Interviewer: Which surface of the target, a Suf domain-containing protein from Onchocerca, does this minibinder cover?

The target sequence is: MEFVTQAFELMIMEFGSKTHECWIDYANFMLKYEPLTLQTIHRRAMACLTSNEIESFLVAYNSLLQNAASNYSGFDSDIGKDVEDLSDDDDENNSETEKFT

The 75-residue starting binder is: NISVDELVDILLEIAKNPNKDPARAARAIIEASERSKKGSYSERRKLIRVLTEHPEVFEEIARKVKEALEKAASQ

Predicted structure:
Amino acid sequence: MEFVTQAFELMIMEFGSKTHECWIDYANFMLKYEPLTLQTIHRRAMACLTSNEIESFLVAYNSLLQNAASNYSGFDSDIGKDVEDLSDDDDENNSETEKFT
Amino acid sequence: NISVDELVDILLEIAKNPNKDPARAARAIIEASERSKKGSYSERRKLIRVLTEHPEVFEEIARKVKEALEKAASQ
């Protein structure tokens, strides 16, 4: 994927500190074609992005991993989820719904 | 010069049947390769996104173009 990778790298060089969107596009591509390098993309994005973009990146990146997990269930253990998972501790089940309706 | 949206539409057609018109596919890949590295953020992003939907198809076409150019240059 040489010319696509070159295009991503040029995009990253120009915009990689300013916006998380190009990193998410690159991560999505790597997940499809070189999933072992995905951790490298994650680490590079965290190092390059300004602090106001990092949270948006992490939200979108975690979303991308969850979609991938539905297709590549063996991948979850290699990625090492160190992002804040906002929905993980929220045990909002039917315990508060009144059981009369 | 065609618009980025027209180029995206052409690339999508090529992905469906890449061997139907090899010359058209080659020209589209050359144009997409150049414009994905230049232009506005949104235009480059559009091209890269369509190229990554079927990257094996478009990389094969790009490889054939490179080989053809190298063969012509060696003569």

Designer: A mostly helical face near the N-terminus. Target F3, A7, F8, M11, F15 and F29 offer nonpolar surface, while E14, E21 and D25 are acidic. The binder covers it with helices 2, 3 and 4. Every structure and outcome here is computed, with no measured affinity behind it.

Interviewer: Each step modifies the incumbent, the best design so far. Binder Y41, in helix 3, lies against target M11, F15 and T19 and hydrogen-bonds to the C22 backbone. Is Y41R predicted to retain less affinity?

Designer: Yes, it retains less, and the complex cannot be placed reliably. Arginine probably substitutes poorly for a ring on that largely nonpolar patch.

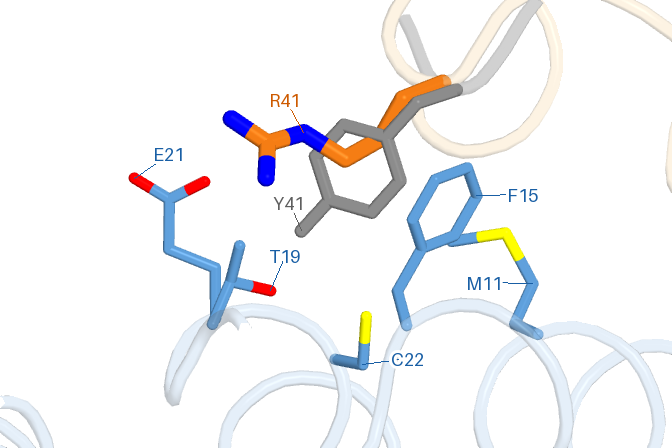
Y41R near target M11, F15 and T19, with the old side chain gray, the new one orange and target residues blue. Dashes in these pictures mark polar contacts in a single prediction; some don't hold up in repeat predictions, and the text doesn't count them.

Interviewer: Binder E56, in helix 4, has no consistent target contact. What's the verdict on E56R?

Designer: Neutral: predicted binding is about unchanged. Arginine finds no lasting partner either, which may be why reversing the charge matters little.

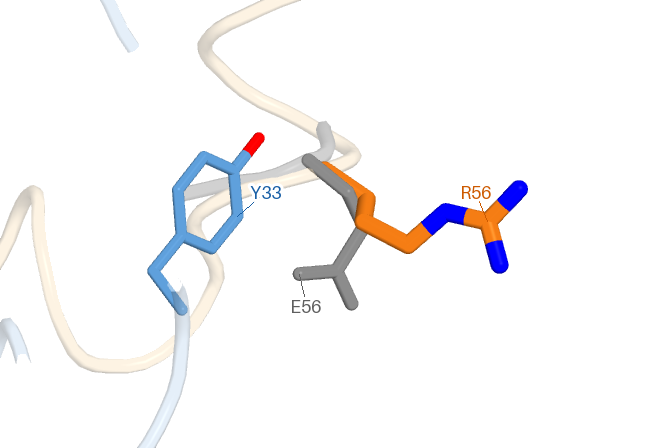
E56R beside target Y33.

Interviewer: Y41K/R49Y replaces that same tyrosine along with binder R49, which forms a salt bridge to target D25. What happens to binding?

Designer: It likely drops sharply, and the binder's position becomes uncertain. Losing either the ring or the charge pair could hurt, but their effects aren't separated.

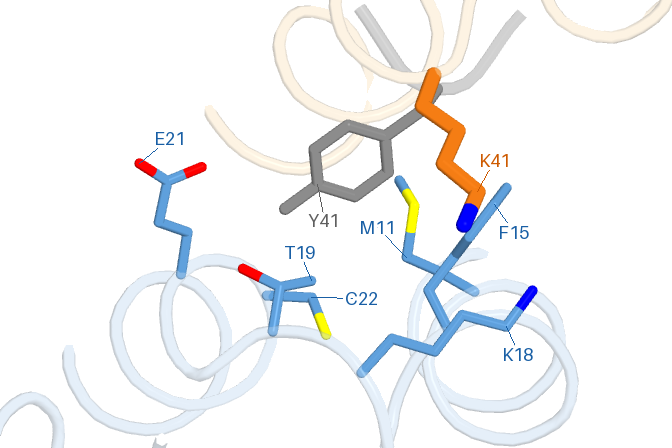
Y41K overlaid on the earlier pose, near target M11, F15 and T19.

Interviewer: Binder I48, in helix 3, meets target A7 and F8, while F58, in helix 4, grazes target F3. Is binding preserved, improved or reduced following I48Y/F58Q?

Designer: Reduced, by prediction, with no dependable arrangement of the complex. Tyrosine may crowd its site, or glutamine may be too polar for its surroundings.

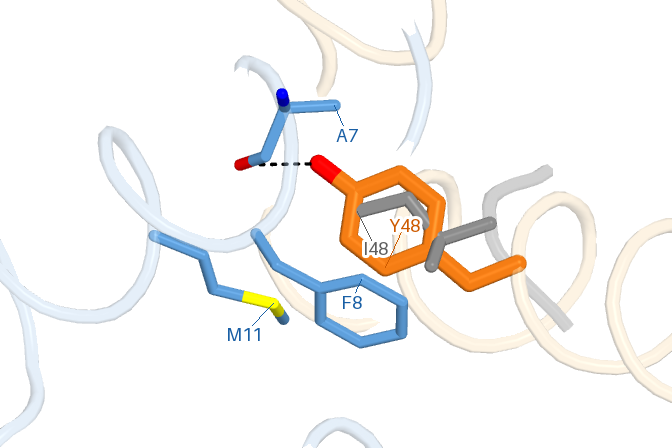
I48Y with target A7, F8 and M11.

Interviewer: Binder I29, in helix 2, only brushes target F3. After I29R, does the binder attach better?

Designer: No, it is expected to attach far less well, and its placement is unclear. So light a contact hardly explains that. Perhaps a long, charged side chain disturbs the binder's own packing.

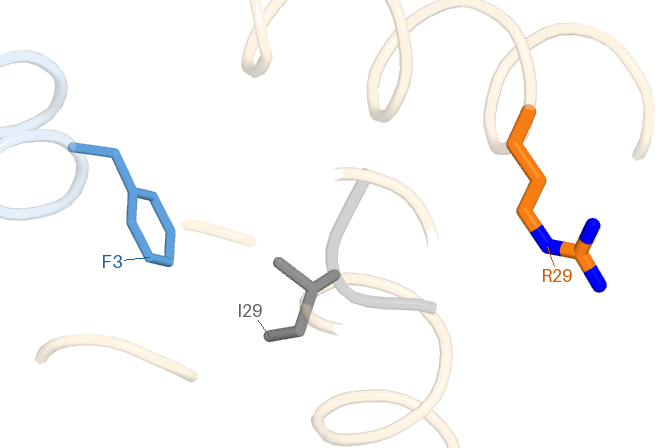
I29R overlaid on the earlier pose, beside target F3.

Interviewer: Back to binder F58, at the fringe of target F3. What's the binding verdict on F58I?

Designer: Favorable: stronger predicted binding, so it becomes the incumbent. I58 sits firmly against F3, although binder K37 loses its packing with target L10. A branched aliphatic side chain seems to fit beside the target's ring better than another ring does.

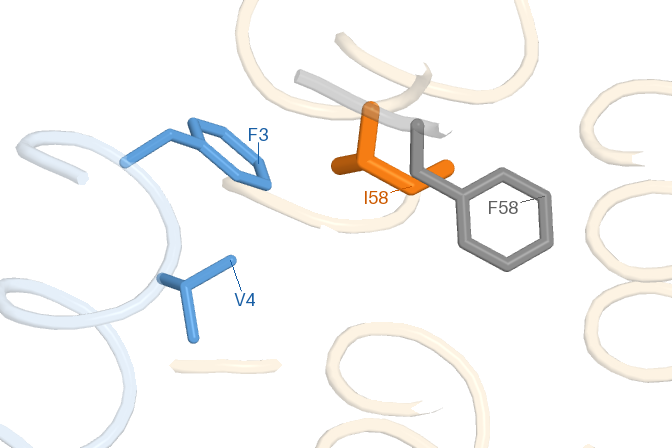
F58I with target F3 and V4.

Interviewer: Binder A62, also in helix 4, rests against target F3. Is A62I predicted to retain less affinity than the incumbent?

Designer: Yes, much less. I62 still meets F3, and binder K37 gains target A7 and L10. But binder P55 loses target F29, and binder E59 loses its packing and backbone hydrogen bond with target E2. The extra bulk probably shifts helix 4.

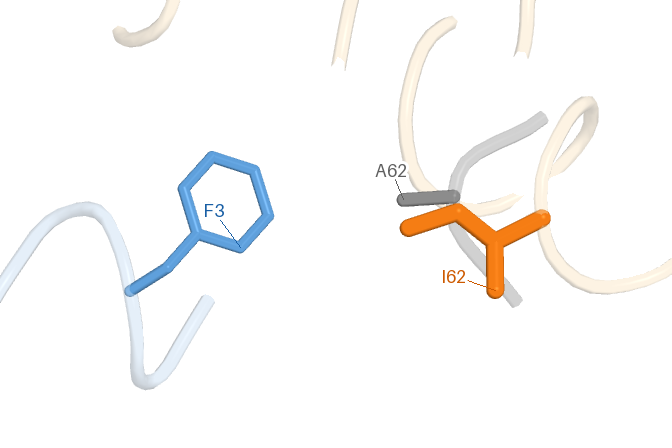
A62I beside target F3, with the old binder overlaid on the new pose.

Interviewer: In the incumbent, binder K37 of helix 2 just skims target L10. What's the verdict on K37F?

Designer: Unfavorable, with much weaker predicted binding and no trustworthy placement. The old contact says little about why. A rigid ring may not fit where a flexible lysine can bend toward water.

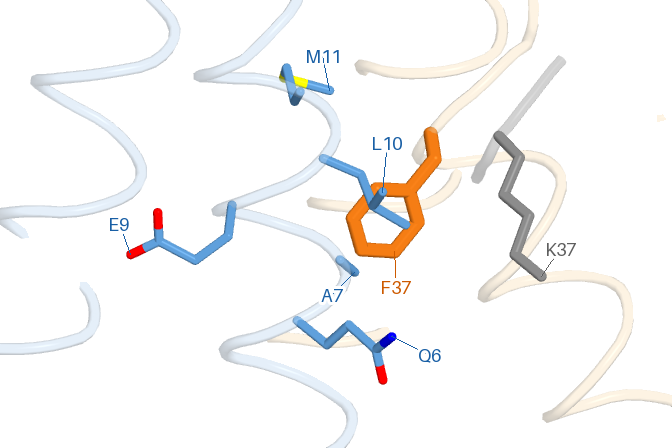
K37F overlaid on the earlier pose, near target Q6, A7 and L10.

Interviewer: Binder Y41 keeps its original contacts and now also hydrogen-bonds to target E21. Binder P55, in helix 4, touches target M1, F29 and Y33. What happens to binding with Y41N/P55Y?

Designer: It likely falls steeply, and the complex is poorly defined. Asparagine lacks tyrosine's reach and broad face, while tyrosine is much bulkier than proline. Either could be responsible.

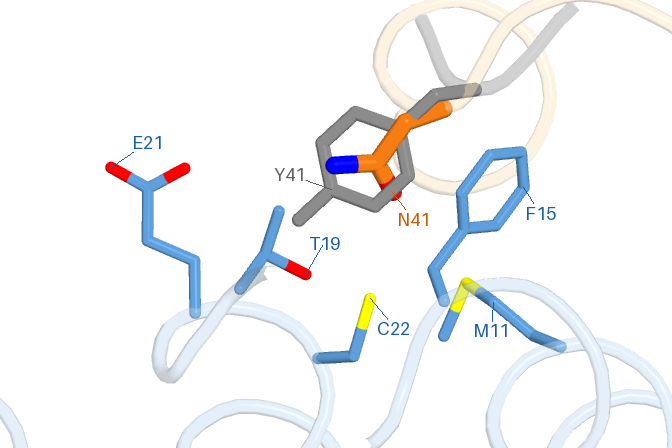
Y41N with target M11, F15, T19 and E21.

Interviewer: Binder I29 now lies against target F3, and E53, in helix 3, is just within reach of target Y33. Is binding preserved, improved or reduced following I29N/E53R?

Designer: Greatly reduced, the prediction says, with the docking left unresolved. Together with I29R, this suggests that position 29 needs a nonpolar side chain, though E53R may contribute.

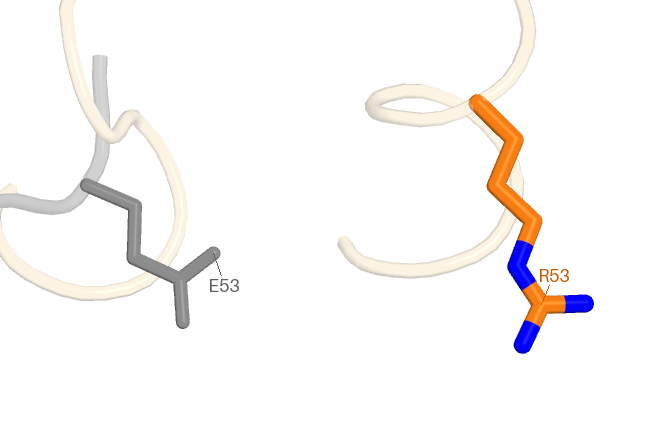
E53R overlaid on the earlier pose, with no target residue close enough to draw.

Interviewer: Binder I58 presses against target F3. After I58V, does the binder attach better?

Designer: No, it is predicted to attach far less well, and no clear binding geometry emerges. Valine is only one carbon smaller, so the fit seems exacting: isoleucine may fill a space that valine leaves open and phenylalanine fits awkwardly.

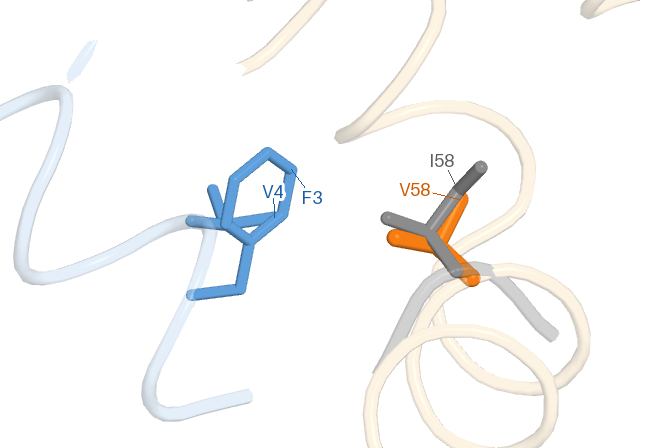
I58V with target F3 and V4.

Interviewer: Binder I14, in helix 1, makes no regular target contact, while L51, in helix 3, touches target F3. What's the binding verdict on I14V/L51I?

Designer: Favorable: predicted binding strengthens, and both replacements enter the incumbent. I51 reaches target V4 as well as F3, while V14 stays off the interface. Binder R44 gains packing with target M11 and a hydrogen bond to the L10 backbone, and binder Y41 loses its bond to target C22. Isoleucine's branching may suit the site, but neither replacement appears alone, so credit stays unassigned.

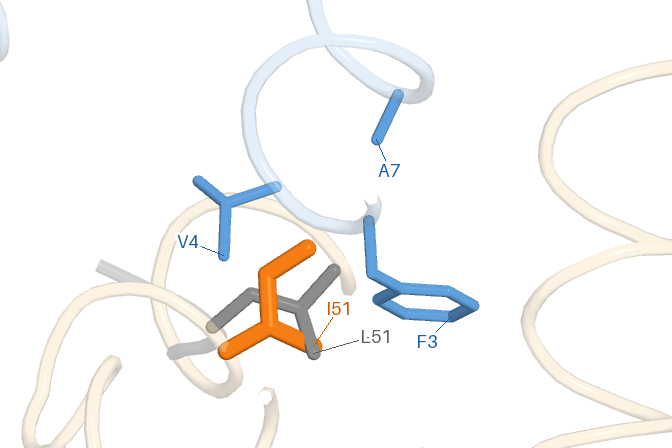
L51I with target F3, V4 and A7.

Interviewer: Binder N17 sits in a loop, without a persistent target contact. Is N17D predicted to retain less affinity?

Designer: No, it retains about the same, and the incumbent stays. Aspartate doesn't engage the target either, so its charge presumably has little to act on.

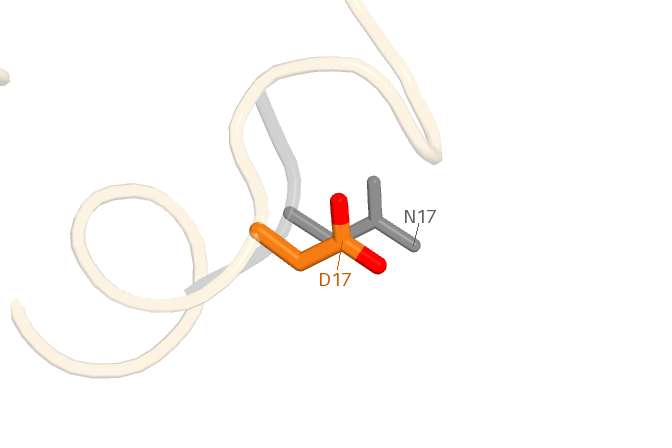
N17D, with no target residue near enough to show.

Interviewer: Binder P55 still touches target M1, F29 and Y33. What's the verdict on P55T?

Designer: Unfavorable, with weaker predicted binding. Threonine keeps M1 and Y33 but loses F29. Binder Y41 regains target C22, while binder R44 loses its bond to target L10. Proline's compact ring probably suits this aromatic patch and may help start helix 4.

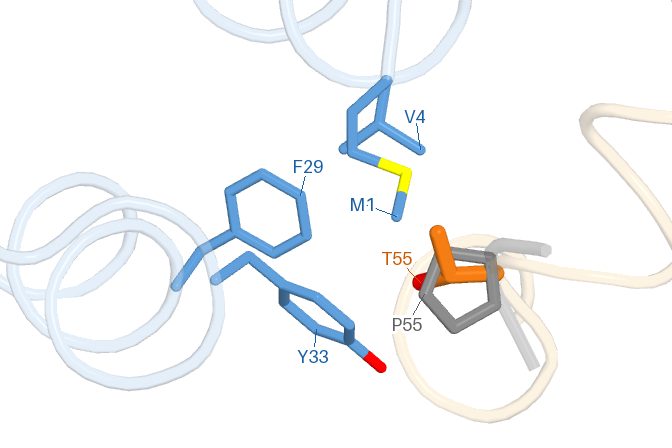
P55T with target M1, F29 and Y33.

Interviewer: Binder S33, in helix 2, and I58 both contact target F3. What happens to binding with S33T/I58V?

Designer: It likely goes down a long way, leaving the binder's location in doubt. I58V alone already gives a large predicted loss, so this says little about threonine, except that it brings no rescue.

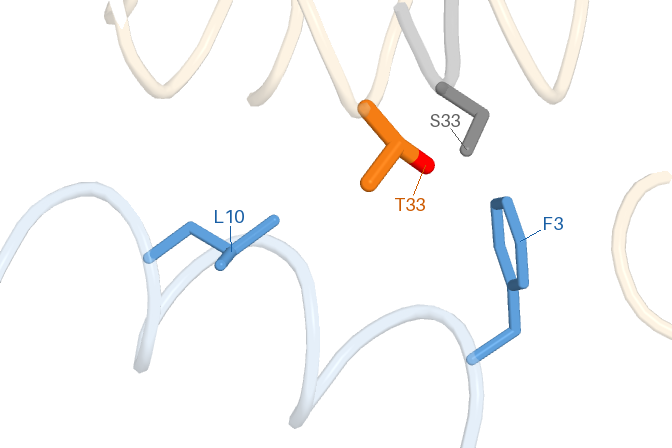
S33T with target F3 and L10.

Interviewer: Binder E59, in helix 4, lies along target M1 through V4 and hydrogen-bonds to the backbone of E2, F3 and V4. Is binding preserved, improved or reduced following E59Q?

Designer: Reduced, as modelled. Glutamine keeps the other contacts but loses both packing and hydrogen bonding with V4, and binder R44 loses its bond to target L10. A carboxylate can accept hydrogen bonds through both oxygens, so it probably suits the exposed backbone NH groups where the target's helix begins better than an amide does.

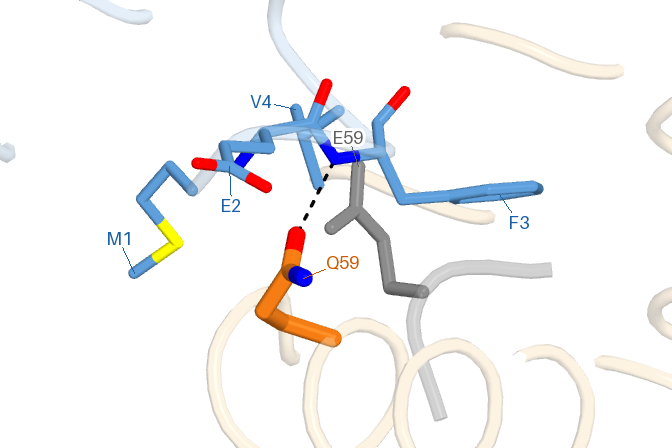
E59Q with target M1, E2, F3 and V4.

Interviewer: Binder S36, in helix 2, makes only glancing contact with target A7 and L10. After S36L, does the binder attach better?

Designer: Yes, it is predicted to attach better, and this becomes the incumbent. Leucine settles against target F3 and A7, although binder R44's bond to target L10 disappears. It likely fills nonpolar space that serine leaves empty.

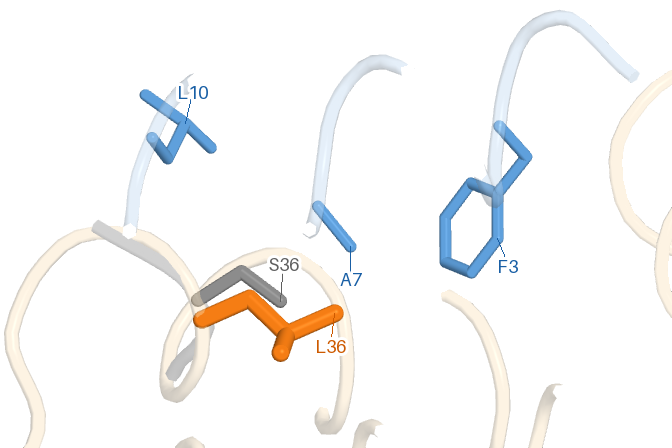
S36L with target F3, A7 and L10.

Interviewer: Binder R44, in helix 3, lies against target M11 and F15 and forms a salt bridge with E14. What's the binding verdict on R44L?

Designer: Unfavorable: weaker predicted binding. Leucine keeps M11 and F15 but cannot pair with E14. Binder Y41 trades its hydrogen bond to target E21 for one to the C22 backbone, binder L36 loses target F3, and binder R45 loses target M11. Arginine seems to serve twice, packing with its stem and pairing with its charged tip.

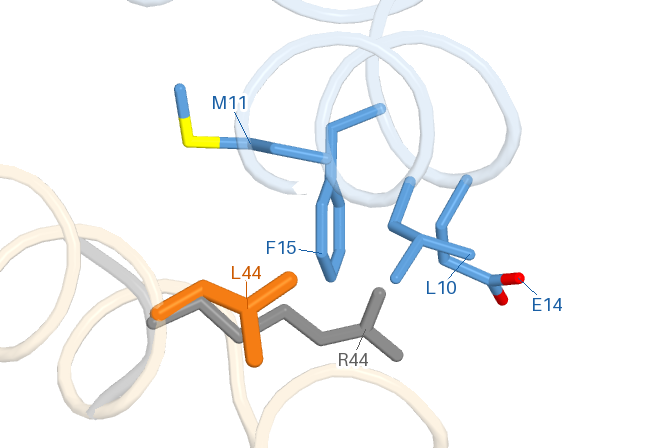
R44L with target M11, E14 and F15.

Interviewer: Which design comes out best overall?

Designer: The one carrying I14V/S36L/L51I/F58I. Its predicted binding is far better than the starting design's, and its interface is modelled with confidence.

Its sequence is: NISVDELVDILLEVAKNPNKDPARAARAIIEASERLKKGSYSERRKLIRVITEHPEVIEEIARKVKEALEKAASQ

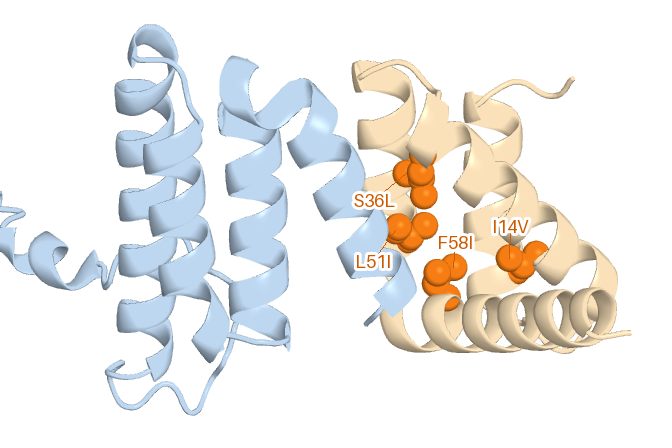
The final complex, with the target pale blue, the binder pale orange and side chains that differ from the start as orange spheres.

Interviewer: So what does this target want from a binder?

Designer: The predictions favor a closely fitted, mostly nonpolar enclosure for target F3: isoleucine at binder positions 29 and 58, leucine at 36 and a small alanine at 62. Isoleucine at 51 belongs there too, though its evidence is shared with I14V. Binder I48 and T52 cover target F8, without being tested individually.

Around that center, they favor binder Y41 over target M11 and F15, binder P55 against target F29 and Y33, and binder E59 accepting hydrogen bonds from the target's N-terminal backbone. Binder R44 pairs with target E14, and binder R45 with target E21 and D25.

They argue against charge at binder position 29, extra bulk at 62, valine at 58, phenylalanine at 37, and giving up the tyrosine at 41 or the charges at 44 and 59. Beside F3, exact shape appears to matter as much as hydrophobicity.